# A nanobody against a DnaB-like helicase N-terminal domain

The target was a DnaB-like helicase N-terminal domain-containing protein from Gammaproteobacteria, and the binder was a 112-residue nanobody (VHH). All structures and binding effects described here were computed, not measured.

Target sequence: MSASPLESMPNSLSAEQAVLGGLMLDNCRWDEVADRIVADDFYTSAHREIFSEMERLLSHGKPIDLITLAEALEQNGKLERAGGFAYLAEMSKNTPSAANICAYADIVRERAVVREMISVANEIAEAGYAQDGRGSNELLDMAC

Starting nanobody: EVQLVESGGGLVQAGGSLRLSCVASGITLSDVLSAWYRQPPGNERDWVATIIGDLIVYADSVKGRFTVSRDNAKNTLYLQMNSLEPEDTATYYCWDFDNEIWGQGTLVTVSS

The two are predicted to dock like this:
Amino acid sequence: MSASPLESMPNSLSAEQAVLGGLMLDNCRWDEVADRIVADDFYTSAHREIFSEMERLLSHGKPIDLITLAEALEQNGKLERAGGFAYLAEMSKNTPSAANICAYADIVRERAVVREMISVANEIAEAGYAQDGRGSNELLDMAC
Amino acid sequence: EVQLVESGGGLVQAGGSLRLSCVASGITLSDVLSAWYRQPPGNERDWVATIIGDLIVYADSVKGRFTVSRDNAKNTLYLQMNSLEPEDTATYYCWDFDNEIWGQGTLVTVSS
Repeated sequence: MSASPLESMPNSLSAEQAVLGGLMLDNCRWDEVADRIVADDFYTSAHREIFSEMERLLSHGKPIDLITLAEALEQNGKLERAGGFAYLAEMSKNTPSAANICAYADIVRERAVVREMISVANEIAEAGYAQDGRGSNELLDMAC
Repeated sequence: EVQLVESGGGLVQAGGSLRLSCVASGITLSDVLSAWYRQPPGNERDWVATIIGDLIVYADSVKGRFTVSRDNAKNTLYLQMNSLEPEDTATYYCWDFDNEIWGQGTLVTVSS
């Protein structure tokens, strides 16, 4: 059996669910969440699709709830990719409040930043092995 | 590379039980959104159940009869199917939403 997958990256799916469920519960927290994270900060593609649709609706002044979010995803052909209506409903049901939503958003952001750092470190290592004519300054720029 | 391999299908009489397995490599199942689907002969694929982390959701048609579980040490997703009916006859597939990868499927035939 594998001791650990080499492709496992830092994440917190529970924090992601709490952010998304919290936004469905309290749309007014949108500005605080949007200041902290973007869709690409979510680890799973389903959560990225959900957040992107929330962003689209809320930026146009359209309030969201489980029903309107699911309908919007369906109209864009993305409901199944977002986990389906049953998943959205269960995620919403299991989110009791939005009180700590900013703390959860910070966790989502932190995990995304660490994933980005790991990805850049791998690119630097690969570039160093390839010796493709890049100077040390170019490699250091990749690290930033 | 990501691979999903289903097994455990077979012929069973109505009322019986089967346990399907989906062994994953190249991903950590506890970190992703994955699902069981089934395709009855001559029909489109139907959603059966979805799991992400510890959250599991079932289609109404299987709720109470089917149970999804995951063994993280073996990186394996299971579908325990009880009280099988002929309508459960289908090829069962494991699906990973993040990599958009299907397994090859395992056939379950439920005879009356």

Numbering runs sequentially along each chain, with no antibody scheme. The site on the target included a loop around S8, a loop and helix spanning Y43 to H47, and a mostly helical stretch from E80 to N94. Each variant was made from the best design so far, called the baseline, and compared with it.

## E100->W

Predicted binding by the E100->W variant trailed that of the baseline by a wide margin. In CDR3, E100 had formed a salt bridge with target R81, and with tryptophan no reliable complex emerged. Losing the negative charge, adding a bulky ring, or both may have been responsible.

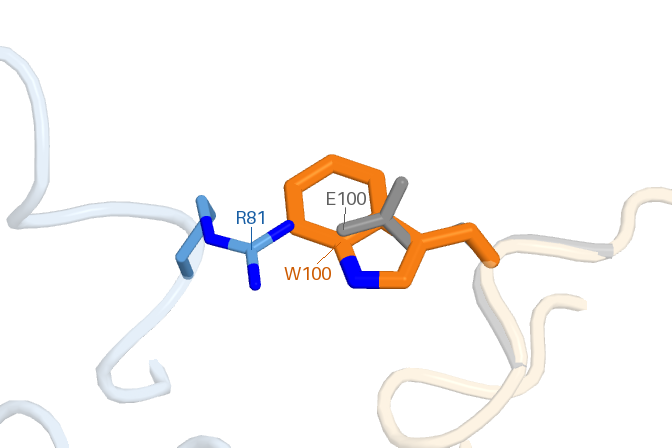
E100->W overlaid on the earlier pose near R81, with the old side chain gray, the new one orange and target residues blue. These views use one predicted model apiece and draw its polar contacts as dashes; the text goes by what most predictions agree on, which may be fewer bonds.

## L33->M and E100->D

Together, L33->M and E100->D pushed predicted binding sharply upward. In CDR1, L33 had only grazed target T44, A46 and G83, whereas the longer, flexible methionine packed against A46, G83 and Y87. D100 kept the salt bridge to target R81 and also packed against it. Binder D31 gained packing on target S8 and Y43, and binder W95 on R81. Neither swap was tested alone, so the credit was shared, and both entered the baseline.

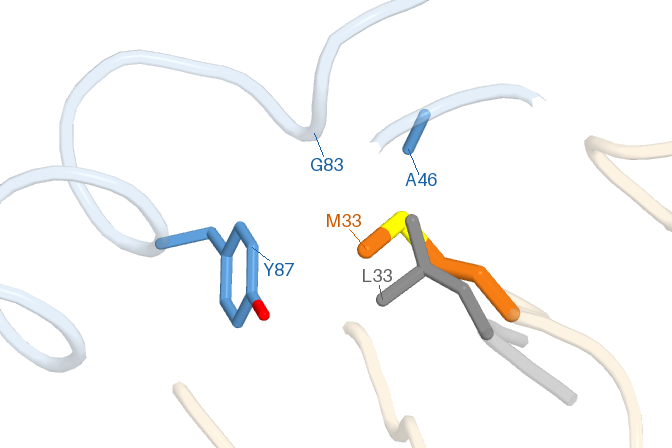
L33->M with target A46, G83 and Y87.

## D31->E

The D31->E variant was expected to bind less tightly than the baseline. D31 in CDR1 had hydrogen-bonded to target S8 and N11 and packed against S8 and Y43. Glutamate lost the S8 hydrogen bond and the Y43 contact, although binder T28 gained a bond to the backbone of target E7. With charge unchanged, the shorter aspartate probably just fitted better.

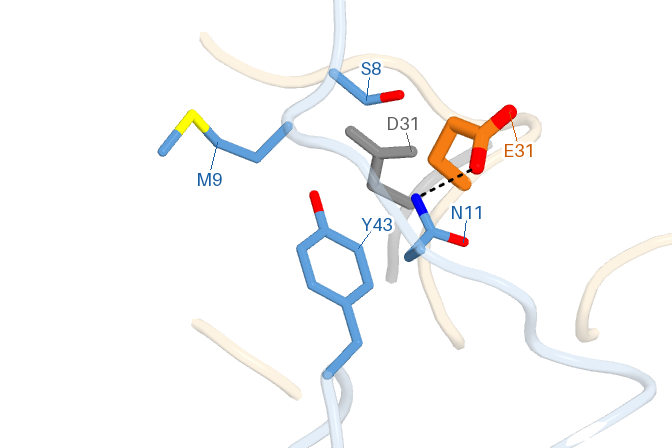
D31->E with target S8, M9, N11 and Y43.

## M33->I

Modelled binding by the M33->I variant fell far behind the baseline. Methionine had lain against target A46, G83 and Y87, but isoleucine gave no dependable docking. Since the original leucine had supported a complex, isoleucine's branching next to the backbone may have been the trouble.

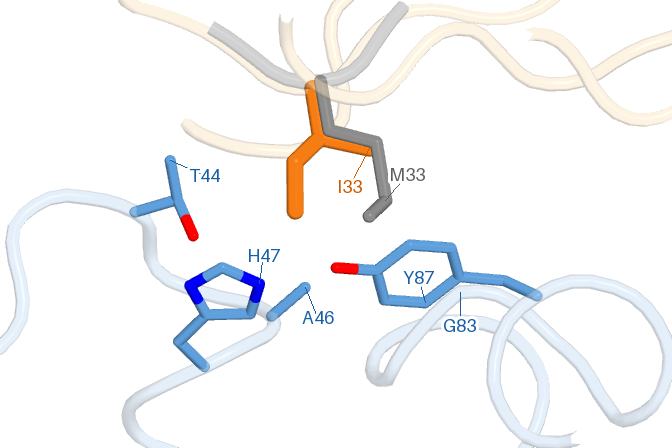
M33->I overlaid on the earlier pose near target A46, G83 and Y87.

## D98->L

D98->L drove predicted binding steeply downward. D98 in CDR3 had packed against target T44 and hydrogen-bonded to both the side chain and backbone of S45. Leucine's side chain can make neither bond, which plausibly explained why the model found no convincing placement.

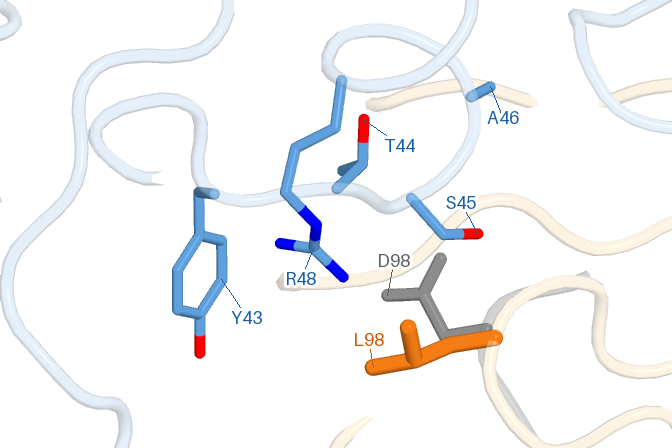
D98->L overlaid on the earlier pose near target T44, S45 and A46.

## D31->Y and D100->I

The variant with D31->Y and D100->I was predicted to bind far less tightly than the baseline, and its position on the target was uncertain. It gave up both the aspartate bonded to target S8 and N11 and the one paired with R81. Either loss, or the bulk of tyrosine, could have been enough.

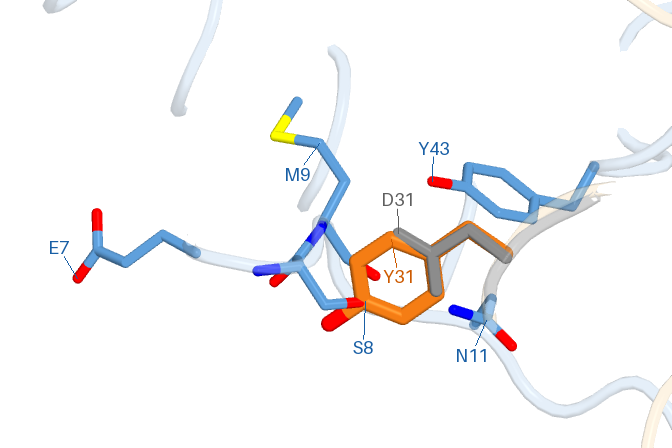
D31->Y overlaid on the earlier pose near target S8, N11 and Y43.

## L55->M and D98->L

Computed binding with L55->M and D98->L lagged far behind the baseline, with no trustworthy complex. L55 in CDR2 had packed against target Y87 and E90. Because D98->L alone had had the same effect, this variant revealed little about methionine at 55.

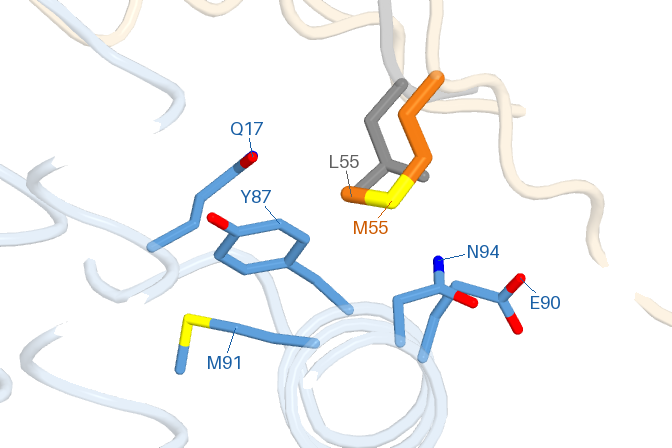
L55->M with target Y87, E90, M91 and N94.

## L55->V and V57->T

L55->V and V57->T, both in CDR2, pushed predicted binding downward. V55 still touched target Y87 and E90, while T57 kept A86 and E90 but lost Y87. Three other binder contacts disappeared: M33 with target Y87, W47 with A86, and the packing of D31 on S8. A smaller, more polar surface seemed to cover this helix less well, though the swaps could not be separated.

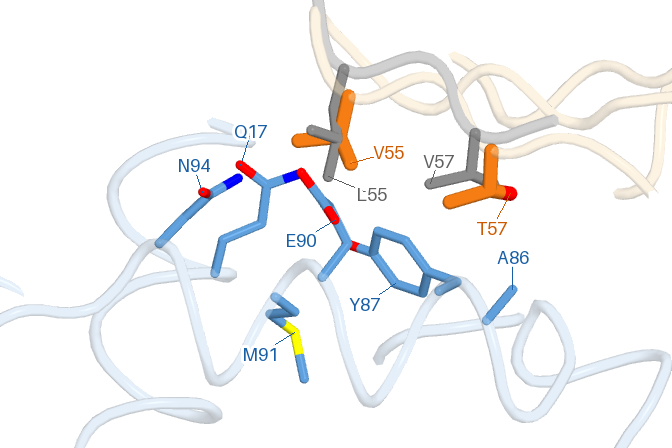
L55->V and V57->T with target A86, Y87 and E90.

## S30->K

The S30->K variant was expected to bind more tightly than the baseline, and it became the new baseline. In CDR1, serine had only brushed target L13, and lysine brushed S8 and L13. Such faint contacts did not explain the gain.

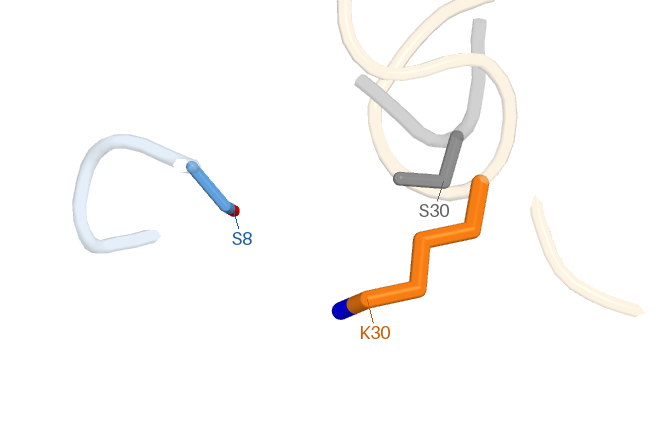
S30->K with target S8.

## K30->H

Predicted binding by the K30->H variant trailed that of the baseline. Histidine stayed marginally in touch with target L13 but no longer with S8. Lysine's reach or positive charge may have mattered, but the contacts offered little evidence.

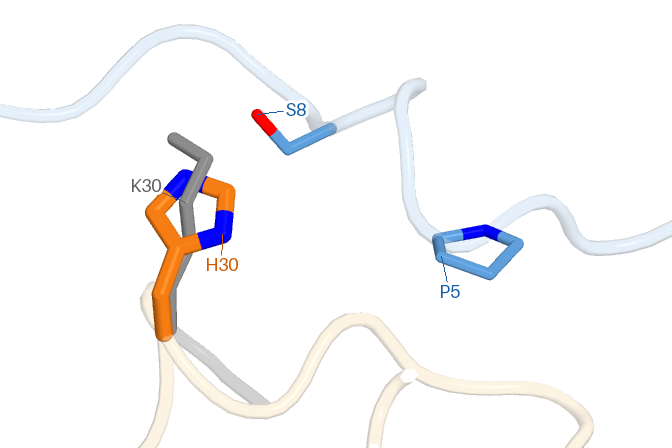
K30->H with target P5 and S8.

## L55->D

L55->D sent modelled binding far downward, leaving no credible docking. Leucine had rested against target Y87 and E90. Aspartate would bring a negative charge close to E90 and remove a nonpolar partner for the tyrosine ring, both likely penalties.

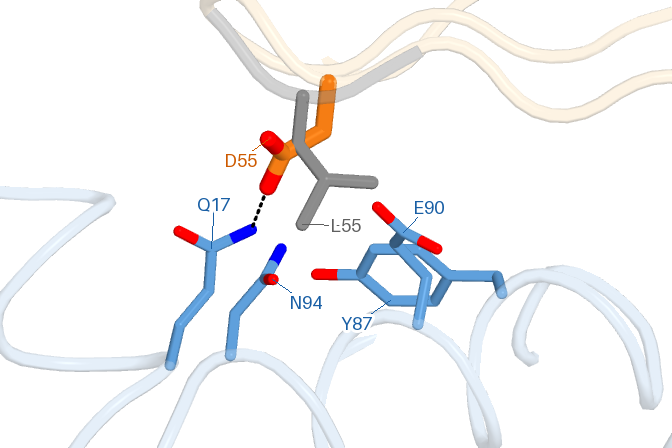
L55->D with target Q17, Y87, E90 and N94.

## T28->P

The T28->P variant was predicted to bind about as well as the baseline. In CDR1, threonine had packed against target S8, and proline packed against L6 instead. Binder K30 gained a hydrogen bond to target S8, and binder W95 a contact with E80. These brought no net benefit, so T28 stayed.

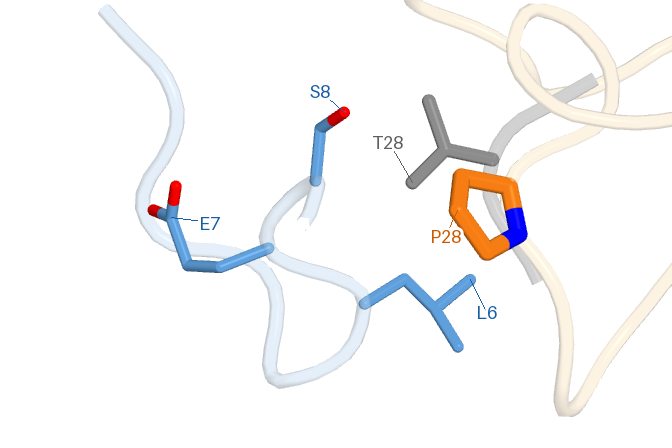
T28->P with target L6, E7 and S8.

## F97->H

Computed binding by the F97->H variant resembled that of the baseline. F97 in CDR3 had packed against target G83 and bonded to S45 through its own backbone. Histidine instead packed against A46 and R81 and hydrogen-bonded to the backbone of E80 and R81. Binder I52 and L55 also picked up target T44 and N94, respectively. Gains and losses apparently cancelled, and the swap was not kept.

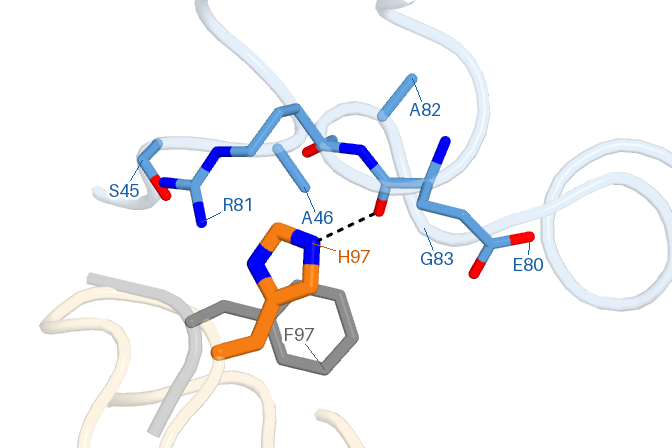
F97->H with target S45, A46, E80, R81 and G83.

## D98->S

D98->S pulled predicted binding sharply downward, and no well-defined complex formed. Serine is polar, but shorter than aspartate and uncharged. Taken with the leucine result, this suggested that holding target T44 and S45 depended on the reach or charge of the carboxylate.

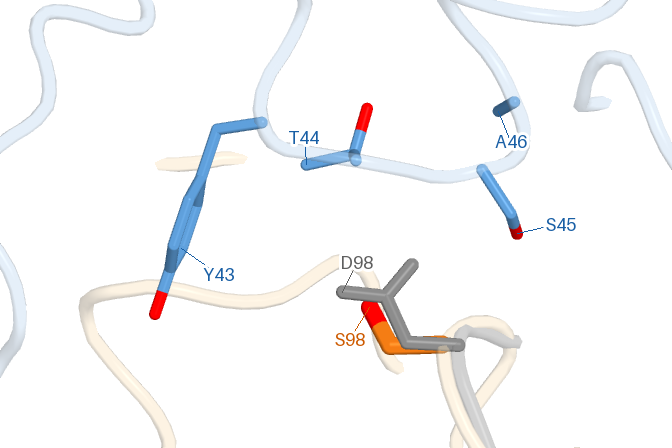
D98->S overlaid on the earlier pose near target T44, S45 and A46.

## F97->N

The F97->N variant was expected to bind more tightly than the baseline, and it was carried forward. Asparagine gave up the packing on target G83 but hydrogen-bonded to S45 and R81, with further bonds involving its own backbone and that of R81. Binder I52 gained target T44, while binder T28 lost its packing on S8. The compact amide seemed well placed to link two segments of the target.

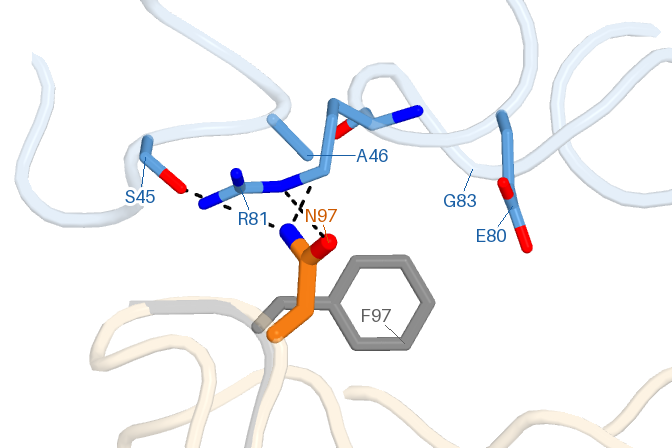
F97->N with target S45, R81 and G83.

## N97->Q

Modelled binding by the N97->Q variant fell short of the baseline. Glutamine packed against target R81 and kept a bond to its backbone, but the other hydrogen bonds vanished, including the one to S45. Binder W95 also lost R81. One extra methylene probably carried the amide out of position.

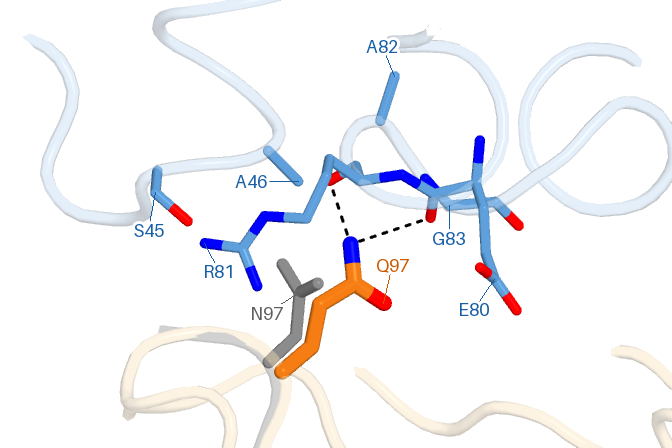
N97->Q with target S45, E80 and R81.

## T28->S

T28->S left predicted binding about where it was, and was not adopted. In this baseline, threonine only skimmed target L6, E7 and S8, and serine skimmed L6 and E7. As with proline, the result suggested a tolerant position at the rim.

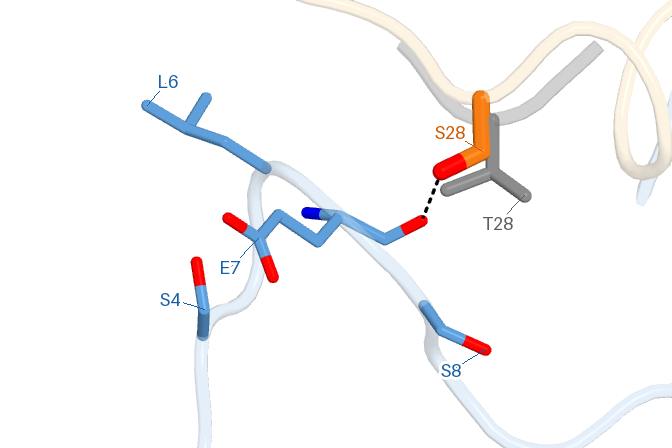
T28->S with target L6, E7 and S8.

## The final design

The best design carried S30->K, L33->M, F97->N and E100->D. Its complex was modelled with confidence, and its predicted binding far exceeded that of the starting nanobody.

Final nanobody: EVQLVESGGGLVQAGGSLRLSCVASGITLKDVMSAWYRQPPGNERDWVATIIGDLIVYADSVKGRFTVSRDNAKNTLYLQMNSLEPEDTATYYCWDNDNDIWGQGTLVTVSS

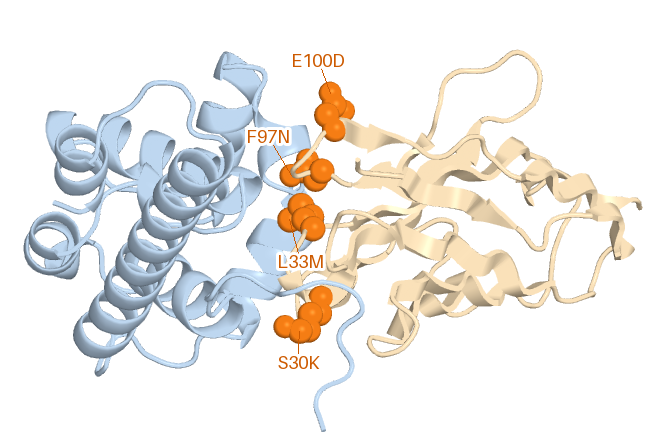
The whole final complex, with the target pale blue, the binder pale orange and side chains that differ from the start as orange spheres.

## What the target wanted

The predictions favored short polar side chains in CDR3: D98 against target T44 and S45, and N97 between S45 and R81. Both designs that lost the acid at binder position 100 fared badly, although the final model showed D100 only packing against R81, without the earlier salt bridge. In CDR1, they favored D31 for target S8, N11 and Y43. Lysine at 30 helped for unclear reasons, and position 28 accepted all three residues tried.

Around target A86 and Y87, the predictions favored nonpolar cover from binder M33, L55 and V57. The untested binder residues W47 and I52 added to that cover, while Y37 bonded to target E80 and W95 lay against R81.

The swaps to avoid, by these predictions, were lengthening D31 or N97, replacing D98 with leucine or serine, and putting isoleucine at 33, aspartate at 55 or tryptophan at 100.